Changing an antibody Fv against a LytTR family domain

The binder covered a largely strand-built surface of a LytTR family DNA-binding domain-containing protein from Flavobacteriaceae, including adjoining loops and a mix of hydrophobic and charged side chains. Every structure and binding effect described here was computed, not measured.

Target sequence: MKNSNTALKYIAINSVNNIKVIEVGDILYMEADGSTTKIYLNNNTVLIAFKNLGFYAELFEYISFIKVHRSFIVNIAYIEKIIKDAGGQYCVIKGNCLVPISNRKLPLIKQVLHY

Starting Fv: VH: QVQLQQSDAELVKPGASVKISCKASGYNIEYFYVHWVKQKPEQGLEWIGYILPEDGSTKYNEKFKGKATLTADKSSSTAYMQLNSLTSEDSAVYFCKMVAGIYWGQGTTLTVSS VL: DIVMTQSQKFMSTSLGNRVSVTCKASQNIDDELAWFQQKPGQSPKTLIYSATSRASGVPDRFTGSGSGTDFTLTINNVQSEDLAEYFCQQYYSDANTFGGGTKLEIK

Co-folded model of the target and the binder:
């Protein structure tokens, strides 16, 4: 039976001034910022969430997101390519953003993306 | 848009040391490997080494161990290369580069002359 | 170290022609190869990464091909601004190495 992501379509982001509801499918990637998380959206908006990256890693574990680095979670749907370089590899994300892949995460990323 | 801006050309005497900088704008270099490359006039390119500013880890071409020292300052998004005990053989243009060479610095010309 | 060999140091062509620059690795490097263009007095510019992927802003007349040990940069419809030296570089190993370069002349 195929796992469906339709159950988690919206999340609420507690921010400085308000609570903003966003579509999960609009998230490009997330970046750790101490105890908070920067959420980069498809419309070039960056939100600051008052949850650490680990919270989102657990929330999104069984849907189209993957933790590629201790400080980064990427929406797989927006990965356009992987650039290999000596020392490390990088995800190219829609909108020409580059997100590092830690060497420790490489085996998982290769398995998930079949490369 | 990432741009890599290197420090100005240097004219130095043999035996001196020099520190060349590479400052990134548009991105914080903390999580990106910064590579250094040497090019002598009318000659090929030589890889010197890389640094990951996140943890300061480095890898050097054996030819440049003891000659080059790579450092970085995460807060200023700047990588550095120090070259020691300079000789005329160190006269070259030095480049920083990132992400498999998608980004190159403009180069820093080093001239070692008596 | 992985040796990158560009067997032709010089190539000469006419405007509008097709030219191919070759690069051979001493061992398998999968697709972990980049092609750079360097014009006189300038820094290198990346044309191709991952053997076949054009960098942003690179005209589609530049194409990369090959994998493993044999790689080719093809320039279709050569333009006057393509007068440059072309280098390959492998990044399969931590100890990067570059080809010796191929200078393209336009007669």
């Amino acid at each position: 039976m195929k796992n469906s992501n339709t159950a988690l379509k919206y999340i609420a982001i507690n921010s400085v001034n308000n609570i903003k509801v966003i579509e999960v499918g609009d998230i490009l990637y997330m970046e750790a910022d101490g105890s908070t998380t920067k959420i980069y959206l498809n419309n070039n908006t960056v939100l600051i969430a008052f949850k650490n990256l680990g919270f989102y890693a657990e929330l999104f574990e069984y849907i189209s997101f993957i933790k590629v680095h201790r400080s980064f979670i990427v929406n797989i749907a927006y990965i356009e390519k992987i650039i290999k370089d000596a020392g490390g590899q990088y995800c190219v994300i829609k909108g020409n953003c580059l997100v590092p892949i830690s060497n420790r995460k490489l085996p998982l990323i290769k398995q998930v993306l079949h490369y | 848009q990432v741009q890599l801006q290197q420090s100005d050309a240097e004219l130095v005497k043999p035996g001196a040391s020099v520190k060349i900088s590479c400052k990134a704008s548009g991105y914080n270099i903390e999580y990106f490997y910064v590579h250094w490359v040497k090019q002598k006039p009318e000659q090929g390119l030589e890889w010197i080494g890389y640094i990951l500013p996140e943890d300061g880890s480095t890898k050097y071409n054996e030819k440049f161990k003891g000659k080059a020292t790579l450092t970085a300052d995460k807060s200023s998004s700047t990588a550095y290369m120090q070259l020691n005990s300079l000789t005329s053989e160190d006269s070259a243009v030095y480049f920083c580069k990132m992400v498999a060479g998608i980004y190159w610095g403009q180069g820093t010309t080093l001239t070692v002359s008596s | 170290d992985i040796v990158m060999t560009q067997s032709q140091k010089f190539m000469s062509t006419s405007l509008g022609n097709r030219v191919s620059v070759t690069c051979k690795a001493s061992q398998n490097i999968d697709d972990e190869l980049a092609w750079f263009q360097q014009k006189p007095g300038q820094s290198p510019k990346t044309l191709i990464y991952s053997a076949t992927s054009r960098a942003s802003g690179v005209p589609d007349r530049f194409t990369g091909s090959g994998s493993g040990t044999d790689f080719t940069l093809t320039i279709n419809n050569v333009q006057s601004e393509d007068l440059a030296e072309y280098f390959c570089q492998q990044y399969y190993s931590d100890a990067n190495t570059f080809g010796g370069g191929t200078k393209l002349e336009i007669k």

Numbering is sequential along each chain, not by an antibody scheme. Binder residues are marked HC (heavy chain) or LC (light chain), and unmarked residues are the target's. Each mutant was built on and compared with the working design, the best one so far.

The first mutant, HC alanine 100 to arginine with LC glutamate 32 to tryptophan, gave a large loss in predicted affinity. The arginine reached Ile83 and Lys84, but the backbone hydrogen bond to Asp85 disappeared. The tryptophan lay against Lys84 without the glutamate's salt bridge. Removing a negative charge and adding a positive one beside a lysine probably suited this site poorly.

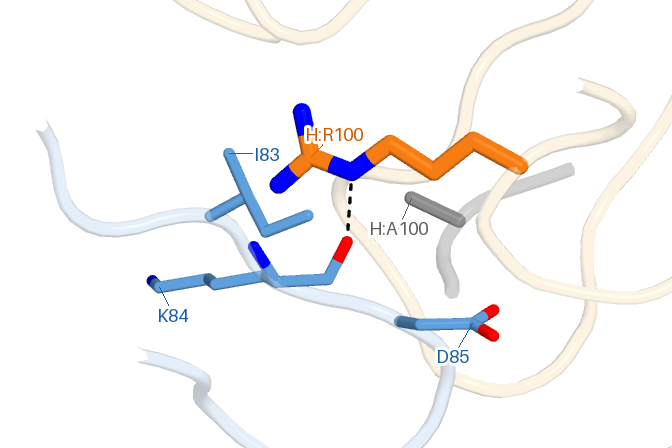
HC alanine 100 to arginine beside Ile83, Lys84 and Asp85, with old side chains gray, new ones orange and target residues blue. These views use one predicted model apiece and draw its polar contacts as dashes; a bond that most other predictions lack is treated as absent in the text.

Next, HC histidine 35 was changed to phenylalanine and HC valine 99 to threonine, and predicted binding declined sharply. The histidine had grazed Asp85 and Ala86, while the valine had rested on Ile83, Tyr90 and Leu98. A hydroxyl may be unwelcome in that hydrophobic patch, but the complex could not be modelled reliably, so the cause remained uncertain.

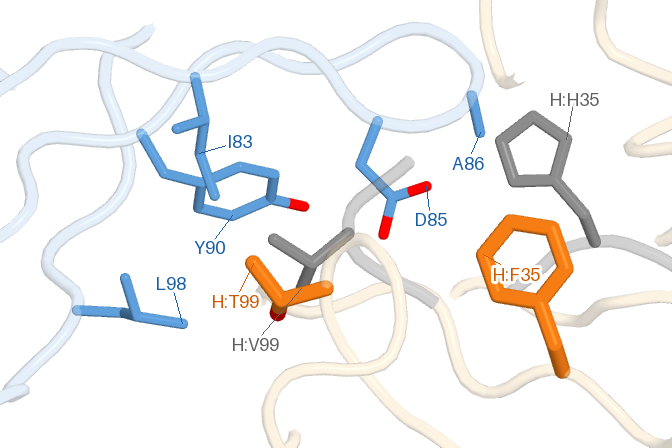
HC valine 99 to threonine and HC histidine 35 to phenylalanine, with Ile83, Asp85, Ala86, Tyr90 and Leu98.

HC histidine 35 to valine with HC glutamate 54 to glutamine was flagged for a possible large affinity loss. Again no trustworthy arrangement emerged. Neutral glutamine cannot keep the glutamate's salt bridge to Arg70, although replacing the histidine could also have been responsible.

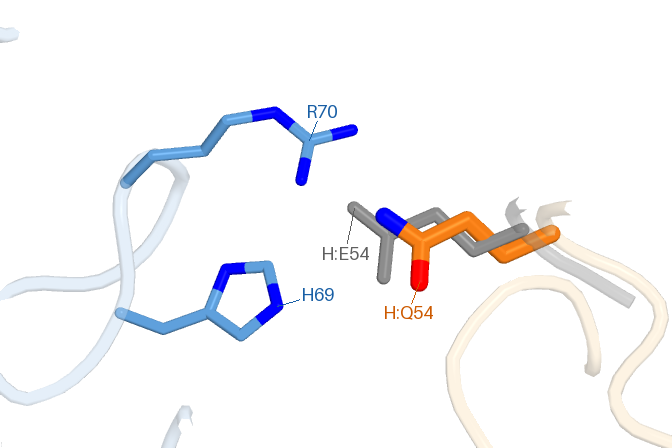
HC glutamate 54 to glutamine near His69 and Arg70.

HC tyrosine 31 to phenylalanine with HC tyrosine 33 to glutamine appeared to impair predicted binding. The phenylalanine stayed against His69, Phe72 and Pro100 but had no hydroxyl for Ser71. The glutamine barely reached the loop where HC Tyr33 had covered Gly87 and Gly88, and the hydrogen bonds to Gly87 and Tyr90 vanished. The salt bridge to Lys84 also broke.

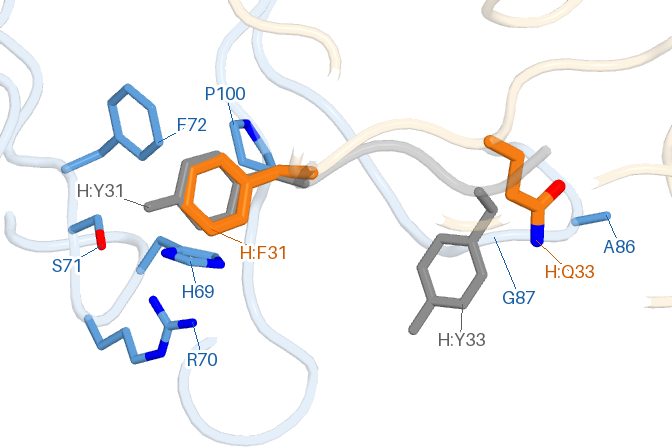
HC tyrosine 31 to phenylalanine and HC tyrosine 33 to glutamine, with His69, Ser71, Phe72, Gly87 and Pro100.

LC glutamate 32 to aspartate with LC alanine 95 to serine brought a gain in predicted affinity. The shorter acid kept the salt bridge to Lys84, the serine newly brushed Ala86, and HC His35 settled against Asp85. A slightly closer fit around this loop may explain the gain. Both changes entered the working design.

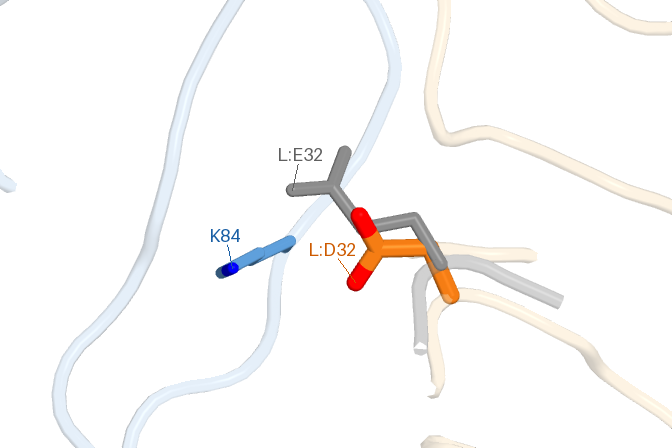
LC glutamate 32 to aspartate beside Lys84.

HC tyrosine 31 was again changed to phenylalanine, now with LC asparagine 96 to valine, and predicted binding improved. The ring gave up the Ser71 hydrogen bond but still lay on His69, Phe72 and Pro100, suggesting that the hydroxyl was dispensable. The valine only grazed Ala86, where the asparagine had also skimmed Asp85, and HC Tyr27 gained contact with Leu98. Both changes were carried forward. In hindsight, the glutamine at HC 33 was the likelier culprit in the earlier pairing.

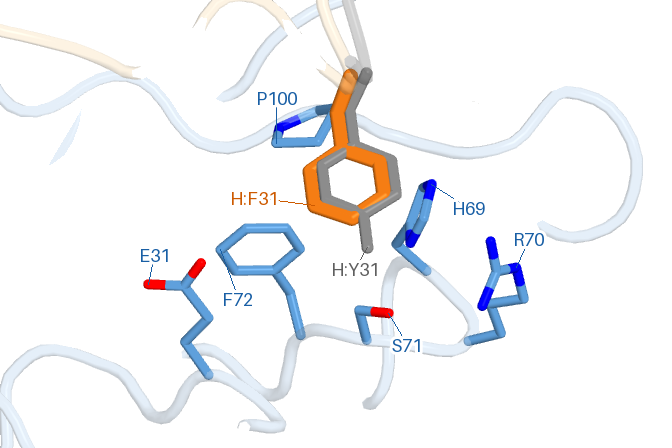
HC tyrosine 31 to phenylalanine among His69, Arg70, Ser71, Phe72 and Pro100.

A possible large affinity loss was flagged for HC phenylalanine 32 to proline, HC tyrosine 33 to isoleucine and LC tyrosine 91 to asparagine. The proline lost Leu98, the isoleucine touched only Gly87, and the asparagine traded packing along Lys84 to Ala86 for a hydrogen bond to the Lys84 backbone. The binder shifted, and HC Phe31 left His69 and Phe72. Proline's restricted backbone may have distorted CDR-H1.

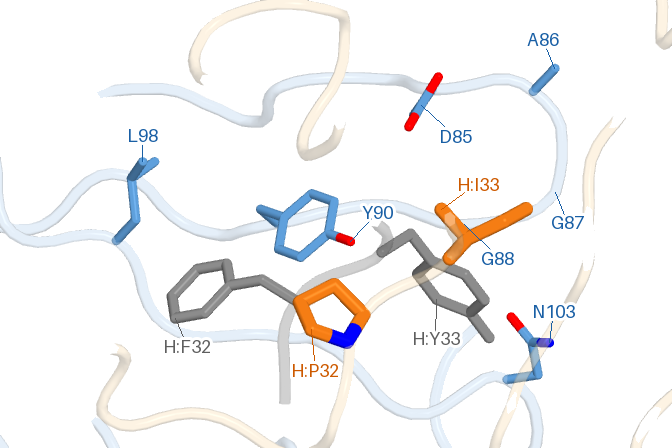
HC tyrosine 33 to isoleucine and HC phenylalanine 32 to proline, with Gly87, Gly88, Tyr90 and Leu98.

Changing HC phenylalanines 31 and 32 both to tyrosine appeared to weaken predicted binding. HC Tyr31 regained the Ser71 hydrogen bond, while HC Tyr32 kept Tyr90 and Leu98, reached Pro100 and bonded to the Leu98 backbone. These added contacts did not explain the decline. Possibly the bonds failed to repay the cost of stripping water from the hydroxyls.

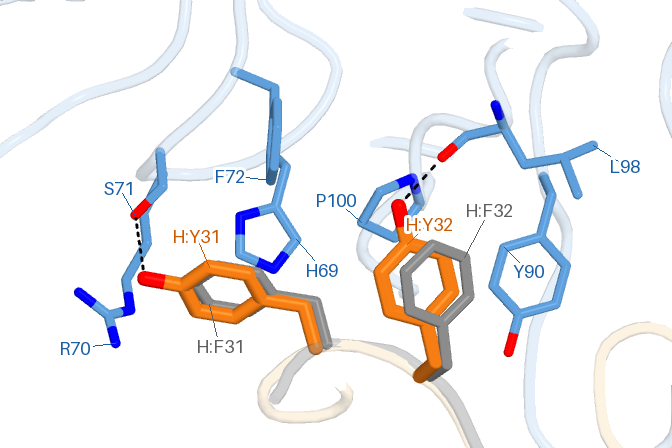
HC phenylalanines 31 and 32 to tyrosine, with His69, Ser71, Phe72, Tyr90, Leu98 and Pro100.

HC phenylalanine 31 to serine with LC tyrosine 91 to tryptophan left predicted affinity about level. The serine kept His69 and Pro100 but lost Phe72, and the tryptophan covered the same residues as the tyrosine. New links from HC Glu30 to Arg70 and from HC Tyr33 to Asn103 may have compensated. The working design stayed as it was.

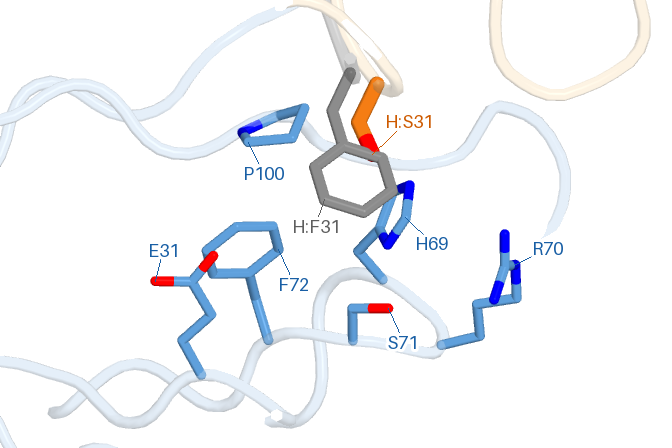
HC phenylalanine 31 to serine near His69, Arg70, Phe72 and Pro100.

The next mutant changed HC lysine 97 to glycine, HC isoleucine 102 to leucine and LC tyrosine 49 to arginine, and predicted binding declined. The HC positions lost their faint contacts with Asp85 and Ile83. The framework tyrosine had lain on Lys81 and Ile83, whereas the arginine bonded only to the Lys84 backbone, a positive charge perhaps ill placed among lysines. HC His35 also left Ala86, and HC Val99 left Ile83.

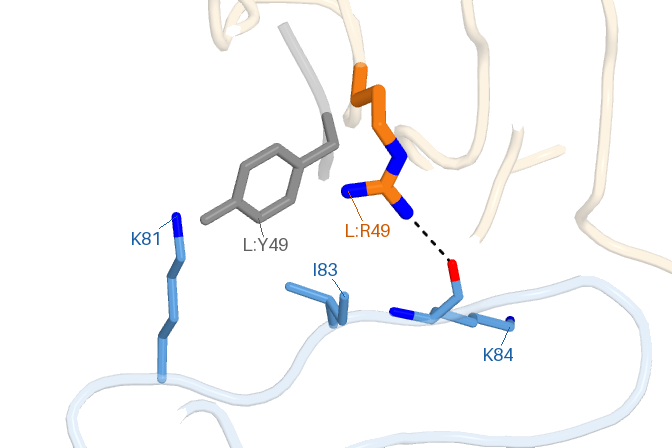
LC tyrosine 49 to arginine beside Lys81, Ile83 and Lys84.

HC tyrosine 50 to glycine with LC tyrosine 49 to glycine was flagged for a possible large affinity loss. The HC ring had covered Ala86 and Gly87, and the LC ring Lys81 and Ile83. Neither glycine held any contact, and HC Tyr33 lost its bond to Gly87. The rings probably supported the interface from separate sides.

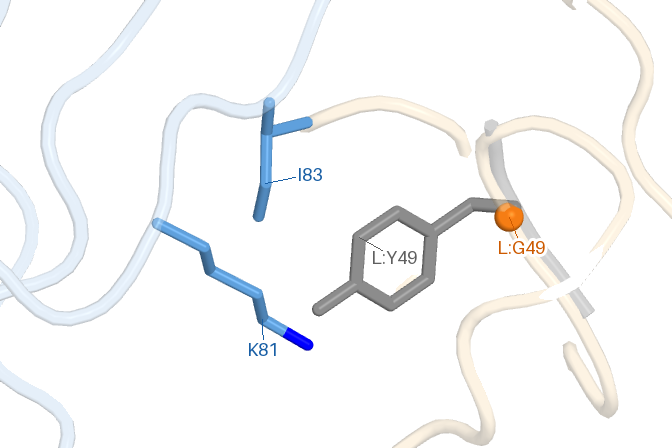
LC tyrosine 49 to glycine near Lys81 and Ile83.

HC phenylalanine 32 to isoleucine with HC tyrosine 50 to glutamate appeared to impair predicted binding. The isoleucine kept Tyr90 but missed Leu98, and the glutamate scarcely met Ala86 and Gly87, which offer no charged partner. HC Val99 also lost Tyr90 and HC Tyr103 lost Leu98, suggesting a loosened hydrophobic cluster.

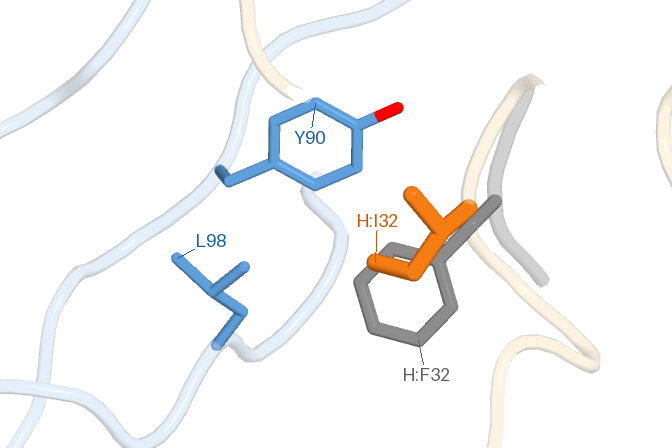
HC phenylalanine 32 to isoleucine beside Tyr90 and Leu98.

HC tyrosine 103 to phenylalanine, with LC tyrosines 91 and 92 both to serine, gave a gain in predicted affinity. The phenylalanine kept Leu98, and HC Phe32 reached Pro100. LC Ser91 retained Asp85 but released Lys84 and Ala86, while LC 92 had no lasting contact before or after. The contacts did not readily explain the gain, though a ring at LC 91 seemed unnecessary. All three changes joined the working design.

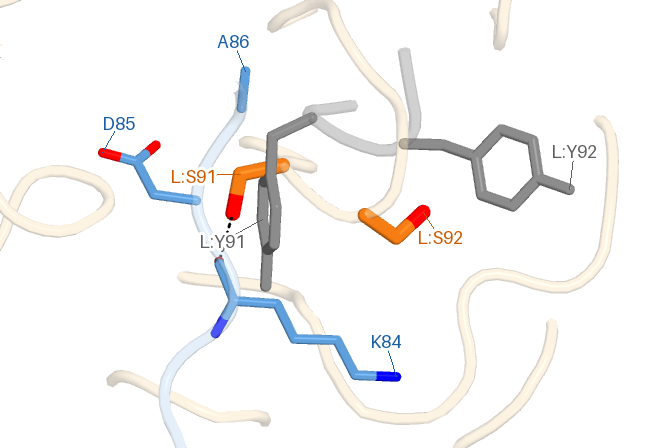
LC tyrosines 91 and 92 to serine near Lys84, Asp85 and Ala86.

HC valine 99 was then changed to leucine and LC tyrosine 49 to phenylalanine, and predicted binding fell steeply. The phenylalanine kept Ile83 and added Lys81. The leucine held Tyr90 and Leu98 but lost Ile83, and HC Phe103 came off Leu98. The longer side chain may have fitted poorly, though the LC hydroxyl could also have mattered.

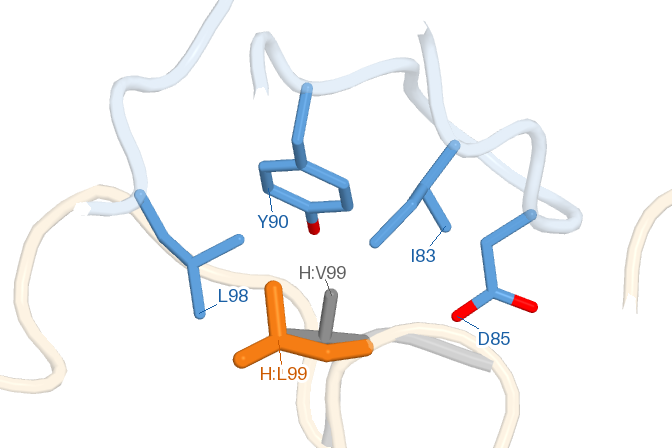
HC valine 99 to leucine among Ile83, Asp85, Tyr90 and Leu98.

HC tyrosine 50 to asparagine, HC valine 99 to tyrosine and LC serine 50 to threonine were flagged for a possible affinity loss. The asparagine traded loop packing for a bond to the Ala86 backbone, and the threonine engaged Lys81 and Ile83 more closely. HC Tyr99 left Ile83 and Tyr90 and bonded to the backbone of Asn96 and Leu98, while HC Tyr27 lost its own Leu98 bond. The ring was probably too large for the valine's place.

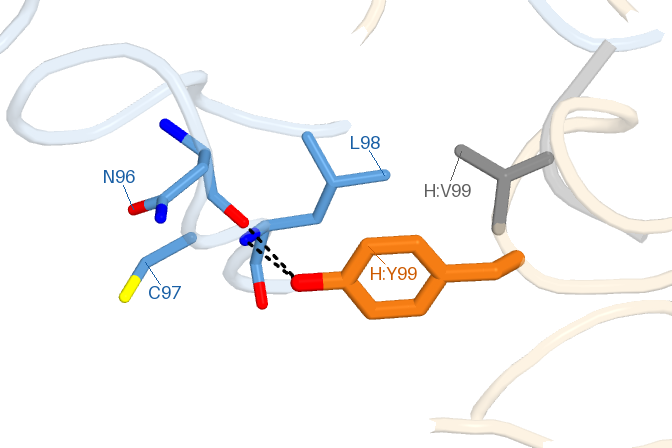
HC valine 99 to tyrosine near Asn96, Cys97 and Leu98, with the old binder overlaid on the new pose.

HC tyrosine 33 to threonine with LC serine 56 to asparagine appeared to have little effect on predicted binding. The threonine lost Gly88 and the Gly87 hydrogen bond, but kept the backbone bond to Tyr90 and added bonds to Ala86 and Tyr90. The asparagine turned a faint contact with Asn96 into a hydrogen bond. These exchanges may have balanced out, and neither change was kept.

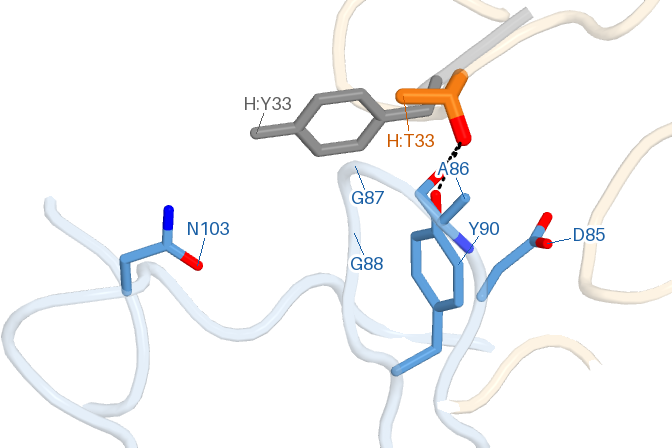
HC tyrosine 33 to threonine beside Ala86, Gly87, Gly88 and Tyr90.

The best design overall combined HC Phe31 and Phe103 with LC Asp32, Ser91, Ser92, Ser95 and Val96. It was predicted to bind far better than the starting Fv, with a confidently modelled interface.

Final Fv: VH: QVQLQQSDAELVKPGASVKISCKASGYNIEFFYVHWVKQKPEQGLEWIGYILPEDGSTKYNEKFKGKATLTADKSSSTAYMQLNSLTSEDSAVYFCKMVAGIFWGQGTTLTVSS VL: DIVMTQSQKFMSTSLGNRVSVTCKASQNIDDDLAWFQQKPGQSPKTLIYSATSRASGVPDRFTGSGSGTDFTLTINNVQSEDLAEYFCQQSSSDSVTFGGGTKLEIK

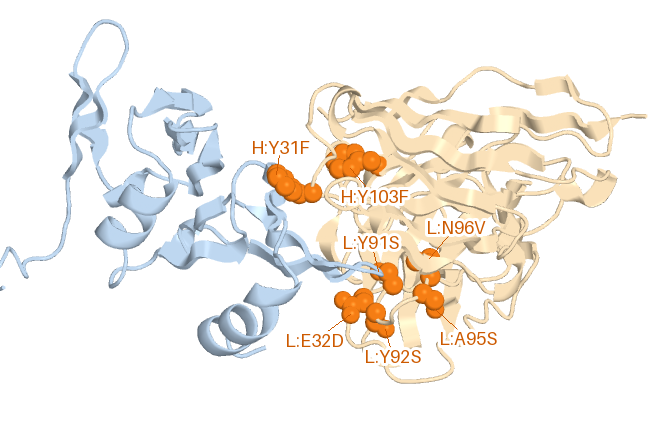
The final complex, with the target pale blue, the binder pale orange and side chains that differ from the start as orange spheres.

Because changes always came in groups, advice on single positions is inferred. The predictions favored hydrophobic cover for Ile83, Tyr90 and Leu98, with a compact valine at HC 99, phenylalanines at HC 32 and 103, and tyrosine at LC 49. They also favored phenylalanine at HC 31 against His69, Phe72 and Pro100, although a serine mutant held level.

Along the stretch from Asp85 to Gly88, the favored binder kept histidine at HC 35, tyrosine at HC 50 and alanine at HC 100. HC 33 did best as tyrosine or threonine, both of which preserved the backbone bond to Tyr90, and a small serine sufficed at LC 91. Acids at LC 32 and HC 54 matched Lys84 and Arg70. The predictions disfavored mutants that removed those acids, placed arginine near the target's lysines, put a larger or polar residue at HC 99, or stripped the rings from HC 32, HC 50 or LC 49. Extra hydrogen bonds alone did not guarantee better predicted binding.